Designing a minibinder for an MpsC domain protein

The target is the Na+-translocating membrane potential-generating system MpsC domain-containing protein from Cyanophyceae.

Target sequence: MQDPVPANNNTGQSLERQVLEKALGLPSASFASAEHSSSIEAQTRPIIDELLRTTSAAIMQLYEERLGKPPRLVSCNLISDRLVVWIEDSITPVEKFLFSEGNQEAQRLCSTVDRLMYQRLAALVERHLKVSVITMTADTCYENGCTGLIAKLSMLSST

Starting binder: MSEKFEELLLEIMKALNKAIEEGVDIDALFELFAKLAKEELPPEEAKEFEKIIKKFRKKFEENQ

Predicted structure:
């Protein structure tokens, strides 16, 4: 007799699977009975990759909408319960100008803008992947014009 | 820093990035944001935002 996944036992279920279930509107139990988890992951991996690709596109749009210029490239990778985001050419012309002056106050303004964008990145991830961002580490390298972000995710509390 | 201050900061950054590419009248842009800051923000935040605008304006004039 196969039981559905017990309510208080999270054995064998990954964040990737939970994100997929939420995005597709599938009941959690639909994956719990599969003895062939590797076969299910092979069937769902292209869907997860597409979701990550659309998340990358949404991040590009966020930079265009909020700062007026999209980055050159955004890539997202989901590793276990962590989303890794890499953004190339994330630094806008005004930020490059402010940073190159070497003025501490101008650099502080750049850091403030970066922090505001990190907050919006976290909110975007939560809405797009239907998850909660538990912790987030982000940094921007002005010499290379890149931004890296690692976010630990969990499923949203269901109602 | 209030949410309205943060939104105005991002909006002026966006406007400046667009102005660099398109050659929009930067003085009119700074005057608009100074007015918005006075209307949208508490007085102490509006003063802080105006200091930011003055720094942007000075830097843009020095690097023409």
């Amino acid at each position: 007799m196969q039981d559905p996944v017990p309510a208080n036992n999270n054995t064998g279920q990954s964040l990737e699977r939970q994100v997929l279930e939420k995005a597709l509107g599938l009941p959690s139990a639909s994956f719990a009975s599969a003895e062939h988890s590797s076969s299910i992951e092979a069937q769902t991996r292209p869907i997860i990759d597409e979701l990550l690709r659309t998340t990358s596109a949404a991040i590009m749009q966020l930079y265009e909408e909020r700062l007026g210029k999209p980055p050159r490239l955004v890539s997202c990778n989901l590793i276990s319960d962590r989303l890794v985001v890499w953004i190339e050419d994330s630094i806008t012309p005004v930020e490059k100008f402010l940073f190159s002056e070497g003025n501490q106050e101008a650099q502080r303004l750049c850091s403030t803008v970066d922090r505001l964008m990190y907050q919006r990145l976290a909110a975007l991830v939560e809405r797009h992947l239907k998850v909660s961002v538990i912790t987030m580490t982000a940094d921007t390298c002005y010499e290379n014009g890149c931004t890296g972000l690692i976010a630990k995710l969990s499923m949203l509390s269901s109602t | 820093m209030s949410e309205k201050f943060e939104e105005l900061l991002l909006e002026i950054m966006k406007a400046l990035n667009k102005a660099i590419e398109e050659g929009v009248d930067i003085d009119a842009l700074f005057e608009l944001f100074a007015k918005l800051a006075k209307e949208e923000l508490p007085p102490e935040e509006a003063k802080e935002f105006e200091k930011i605008i003055k720094k942007f304006r000075k830097k843009f004039e020095e690097n023409q």

All structures and effects on binding described here are computed predictions, not measurements.

1. Would the L9V variant outcompete its parent (the best design so far, here the starting binder) for the target? Prediction: No, it would plausibly lose. Leu9, in the binder's first helix, rests against target Val113. With valine, the complex cannot be modelled with confidence. Valine is shorter and less suited to helices, so it may fail to reach this nonpolar surface.

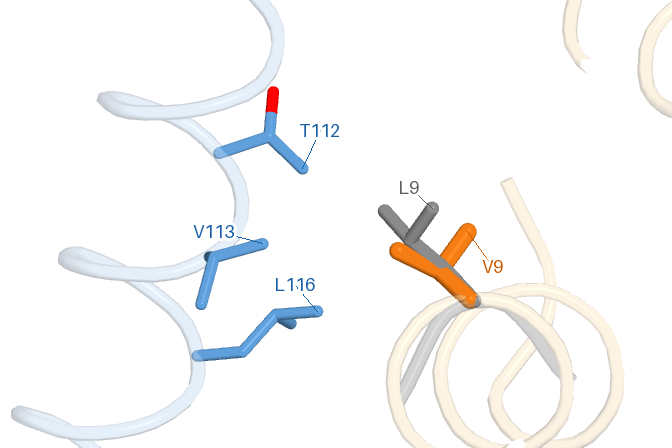
L9V near target Thr112, Val113 and Leu116, with the old side chain gray, the new one orange and target residues blue. Each close-up shows one of several predicted models, with close polar atoms joined by dashes; some don't hold up in repeat predictions, and the text doesn't count them.

2. Would F60S hurt the binder's grip on the target? Prediction: Yes, it would weaken binding. Phe60, in the third helix, only grazes target Phe97, yet the serine variant has no reliable placement. So light a contact hardly explains the loss; the ring may also support the binder's own fold.

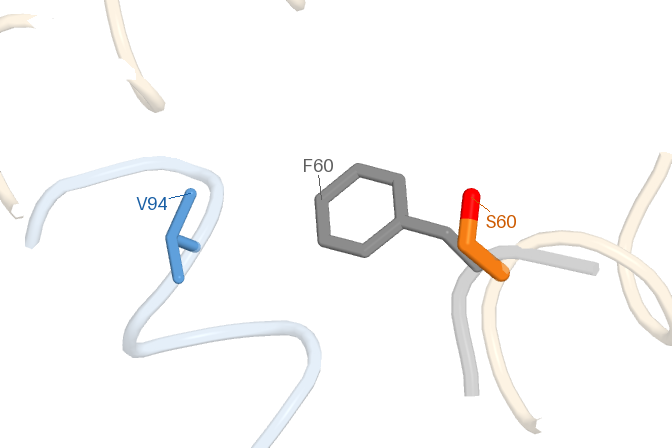
F60S laid onto the parent's pose, near target Val94.

3. Does M13Q help or harm binding? Prediction: It harms it greatly. Met13, in the first helix, lies against target Val94 and Val113, and glutamine leaves the binding arrangement uncertain. The side chains are similar in length, so the likely problem is a polar amide among nonpolar groups.

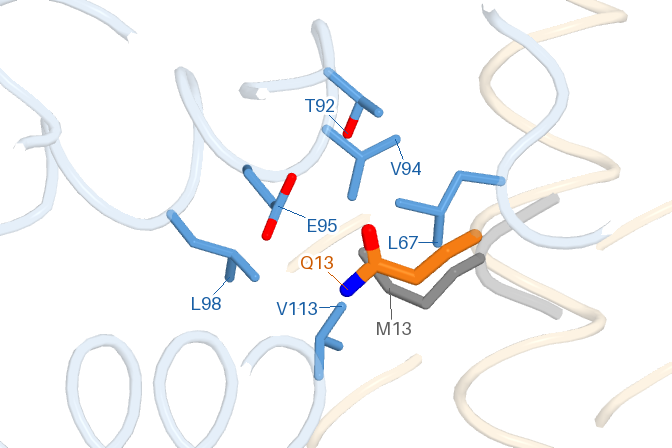
M13Q with target residues including Val94, Leu98 and Val113.

4. Would the K55F variant outcompete the parent? Prediction: Yes, plausibly by a wide margin. Lys55, in the third helix, lies against target Glu105 and forms a salt bridge with it. Phenylalanine gives up the charge pair but still touches Glu105 and adds Leu98 and Ala106. Covering this nonpolar surface appears to be worth more than the salt bridge. K55F becomes the parent.

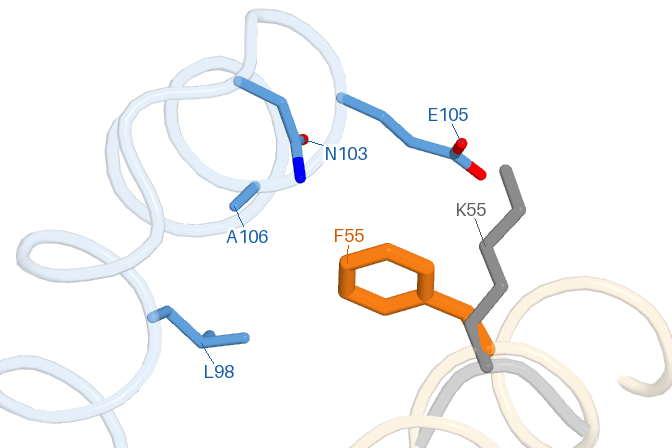
K55F with target Leu98, Asn103, Glu105 and Ala106.

5. Would L16Y loosen the binder's hold? Prediction: Yes, binding would weaken. Leu16, in the first helix, just brushes target Val94. Tyrosine makes fuller contact there, but binder Phe56 loses its own contact with Val94. The larger ring may crowd its neighbors.

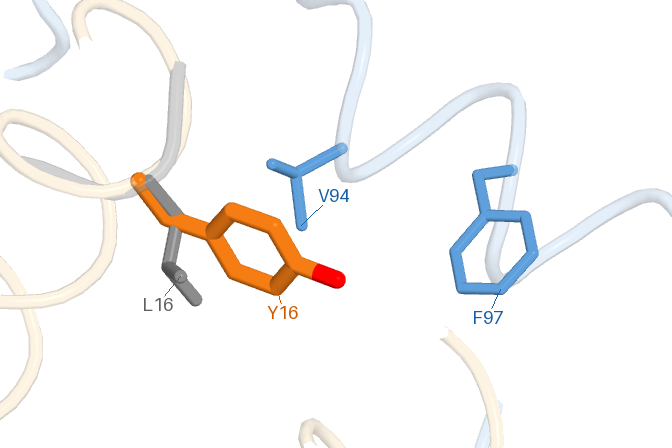
L16Y with target Val94 and Phe97.

6. Is K59M a help or a harm to binding? Prediction: A help. Lys59, in the third helix, touches target Phe97 and forms a salt bridge with Glu101. Methionine keeps contact with both, gives up the bridge and reaches Leu98. Binder Ile20 now meets Phe97 and binder Asn63 hydrogen-bonds to Glu101, while binder Leu9 leaves Leu109 and Val113, and binder Phe56 leaves Leu109. A flexible nonpolar chain seems to suit the Phe97 and Leu98 surface. The parent now carries K55F+K59M.

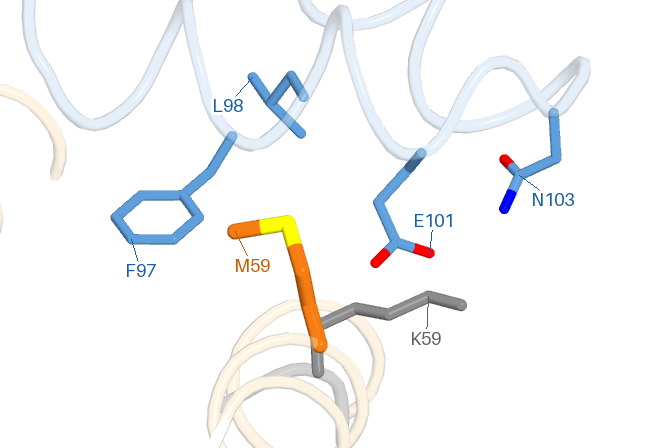
K59M with target Phe97, Leu98, Glu101 and Asn103.

7. Would the E40Q variant beat the parent to the target? Prediction: Plausibly not; they look evenly matched. Position 40, in the binder's second helix, makes no lasting target contact as either glutamate or glutamine, which probably explains why its charge matters little. The parent is kept.

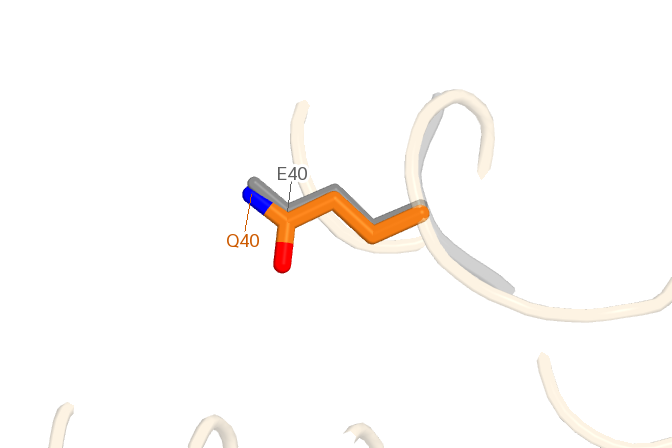
E40Q, with no target residue close enough to be drawn.

8. Would E7D hurt the binder's grip? Prediction: No, binding should hold steady. Glu7, in the first helix, forms salt bridges with target Arg66 and Arg120, and the shorter aspartate keeps both. Binder Leu10 also gains target Met117, and binder Lys18 pairs with target Glu64, without evident benefit. Either acid appears to serve, and Glu7 stays.

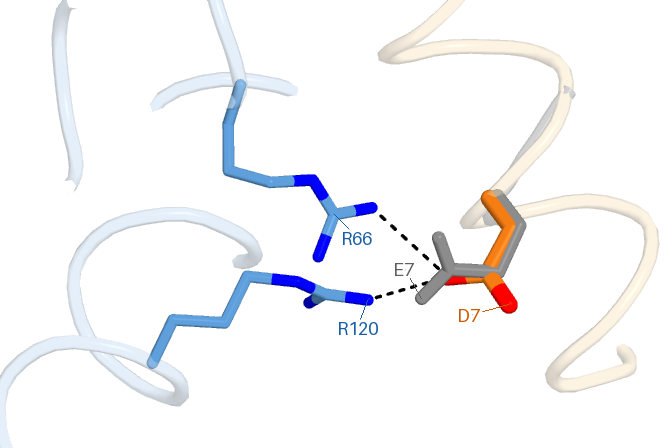
E7D with target Arg66 and Arg120.

9. Does K14A help or harm binding? Prediction: Neither, really. Lys14, in the first helix, hydrogen-bonds to the backbone of target Glu65 and lies along Glu65, Arg66 and Leu67. Alanine retains only Leu67. The lost contacts seem to contribute little, perhaps because holding a flexible lysine in place has its own cost. The parent is unchanged.

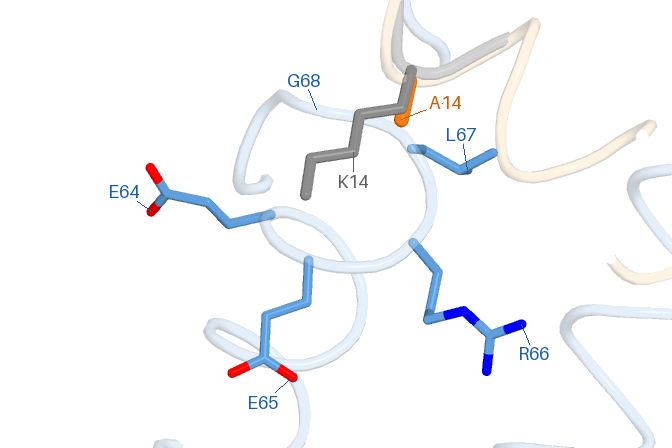
K14A beside the target stretch from Glu64 to Gly68.

10. Would the F55K variant outcompete the parent? Prediction: No, it would plausibly lose. Phe55 covers target Leu98, Asn103, Glu105, Ala106 and Leu109, whereas the restored lysine only skims Asn103 and Glu105. Binder Leu9 trades Thr112 for Leu109 and Val113, and binder Phe56 regains Leu109, but binder Phe60 and Asn63 both lose Phe97. The reversal suggests that the ring still matters with Met59 present.

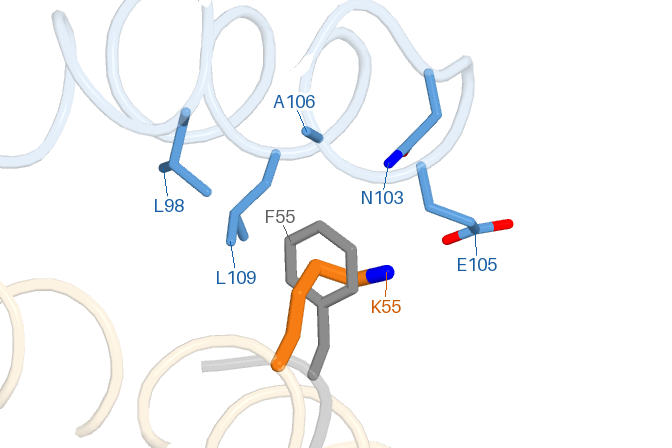
F55K with target Leu98, Asn103, Glu105, Ala106 and Leu109.

11. Would M13K weaken the binder's hold? Prediction: Yes, severely. In this parent, Met13 sits against target Val94, Glu95 and Val113. The lysine variant cannot be placed reliably. Burying a charge between the valines is probably costly, even with an acidic residue nearby, which echoes the glutamine result.

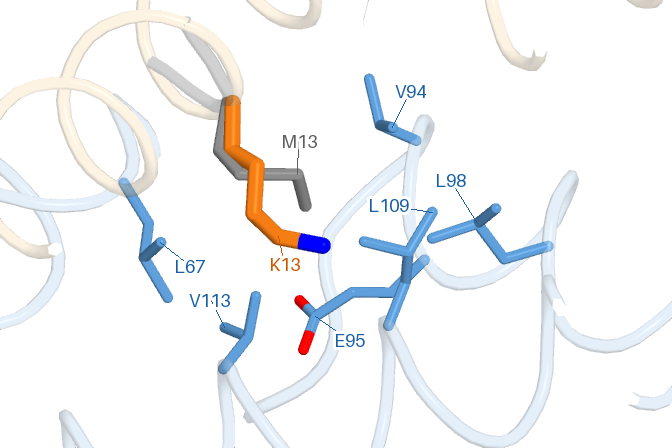
M13K laid onto the parent's pose, with target residues including Val94, Glu95 and Val113.

12. Is E62A good or bad for binding? Prediction: Neither. Glu62, in the third helix, lies close to the like-charged target Glu101, and alanine makes no persistent target contact. Removing the apparent repulsion brings no clear gain, perhaps because water already screens it. Glu62 is retained.

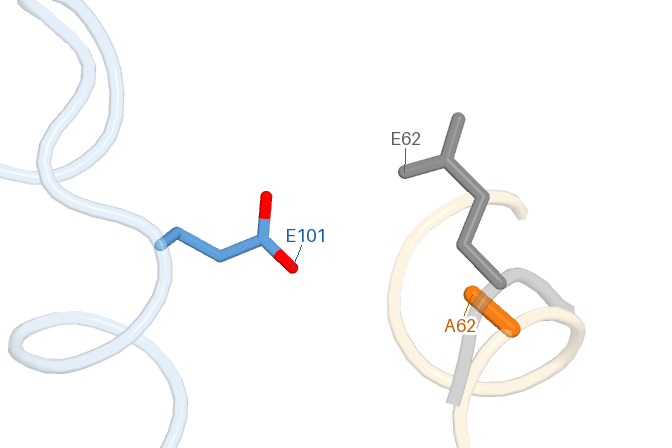
E62A with target Glu101.

13. With Met59 now present, would the L16Y variant outcompete the parent? Prediction: No, it would plausibly lose. Tyrosine again turns the light touch of Leu16 on target Val94 into closer packing, and this time binder Phe60 loses target Phe97. In both backgrounds a third-helix phenylalanine gives up a contact, consistent with crowding by the added bulk.

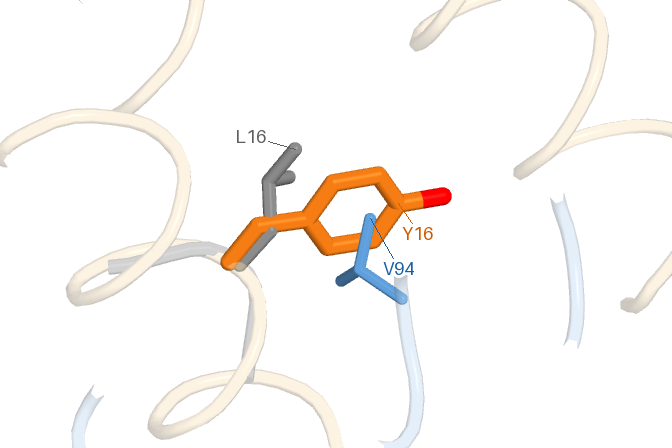
L16Y with target Val94.

14. Would M13P hurt the binder's grip? Prediction: Yes, it would weaken binding sharply. In place of methionine's contacts with target Val94, Glu95 and Val113, proline yields no dependable model of the complex. It is short and lacks the backbone NH that a helix needs, so it probably both empties the site and distorts the first helix.

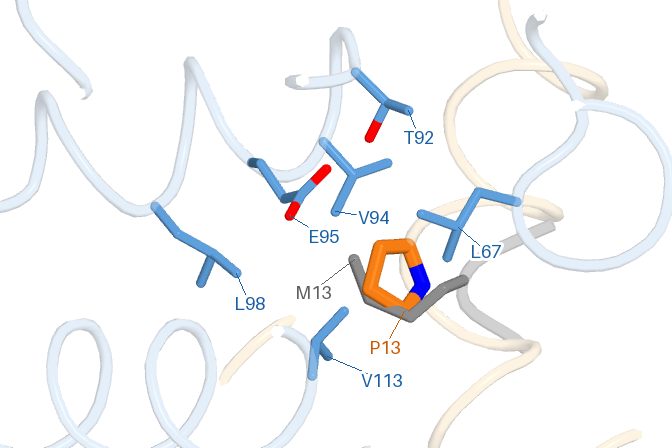
M13P laid onto the parent's pose, with target residues including Val94, Glu95 and Val113.

15. Does L10R help or harm binding? Prediction: It does great harm. Leu10, in the first helix, nestles against target Leu116 and Arg120. With arginine, the binder's position becomes uncertain. The mutation likely spoils nonpolar packing while bringing a positive charge up to the target's own arginine.

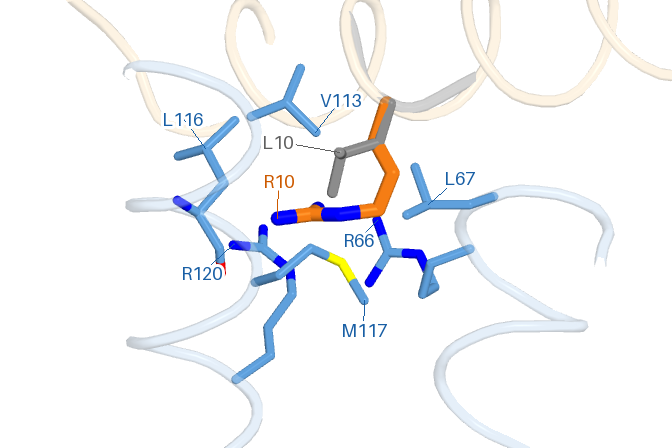
L10R laid onto the parent's pose, with target residues including Arg66, Leu116 and Arg120.

16. Would the K14R variant win out over the parent? Prediction: Plausibly not; the two look level. Arginine keeps lysine's hydrogen bond to the target Glu65 backbone and its packing against Arg66 and Leu67, though it no longer packs against Glu65. Together with the alanine result, this suggests a tolerant position. Lys14 stays.

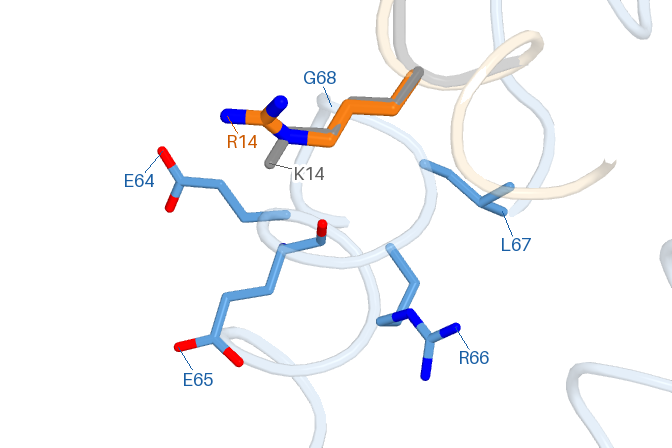
K14R beside the target stretch from Glu64 to Gly68.

17. Would E62Q loosen the binder's hold? Prediction: No, binding should stay about the same. Glutamine removes the like-charge pairing with target Glu101 and touches it only faintly, while binder Leu16 gains contact with target Val94. As with alanine, the charge at this position seems to matter little. The mutation is not carried forward.

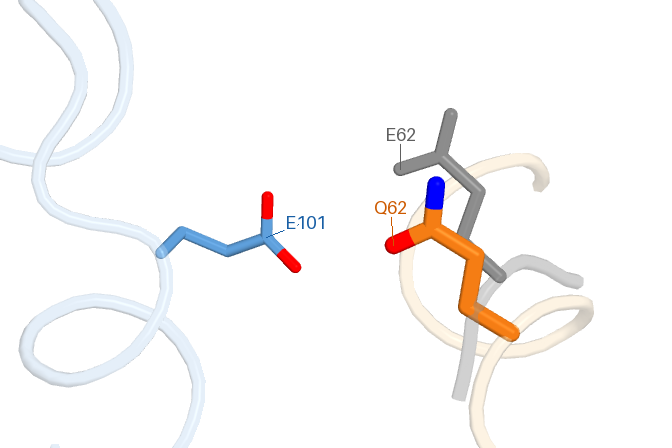
E62Q with target Glu101.

18. Is M59Y a help or a harm to binding? Prediction: A harm. Tyrosine keeps methionine's contacts with target Phe97 and Glu101 and adds a hydrogen bond to Asn103, but loses Leu98. Binder Leu10 gains Arg66 and binder Phe56 regains Leu109, while binder Leu9, Ile20 and Asn63 lose Thr112, Phe97 and the Glu101 hydrogen bond, respectively. Neither lysine nor tyrosine packs against Leu98, so methionine's fit there may be its advantage.

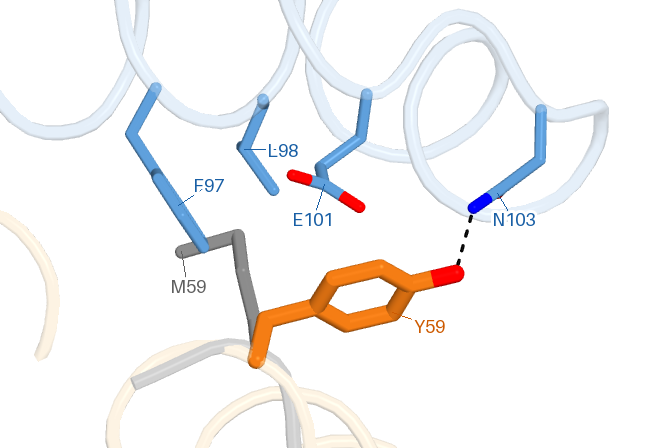
M59Y with target Phe97, Leu98, Glu101 and Asn103.

The best design overall is K55F+K59M. It is predicted to bind far better than the starting binder, and its interface is modelled with confidence.

Final binder: MSEKFEELLLEIMKALNKAIEEGVDIDALFELFAKLAKEELPPEEAKEFEKIIKFFRKMFEENQ

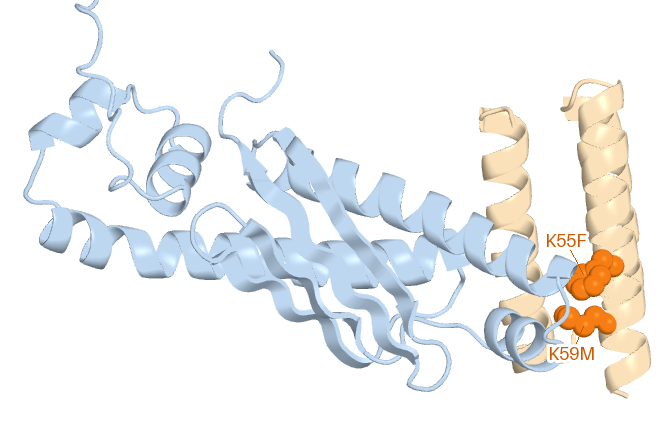
The whole final complex, with the target pale blue, the binder pale orange and the side chains that differ from the start as orange spheres.

The predictions favor nonpolar side chains from the binder's first and third helices. In the first, they favor Met13 against target Val94 and Val113, Leu10 against Leu116 and Arg120, and leucine over valine at position 9. In the third, they favor an aromatic ring at 55 and a flexible methionine at 59, both reaching target Leu98, over lysines that form salt bridges. Phe60, beside target Phe97, is also worth keeping.

Among polar positions, either acid at binder position 7 pairs with target Arg66 and Arg120. Binder Asn17 hydrogen-bonds to target Thr92 and the backbone of Leu67 and Val94, though its importance is untested. Binder positions 14, 40 and 62 tolerate the substitutions tried.

The predictions disfavor glutamine, lysine or proline at binder position 13, arginine at 10, serine at 60, and tyrosine at 16 or 59, where a new contact comes with losses elsewhere.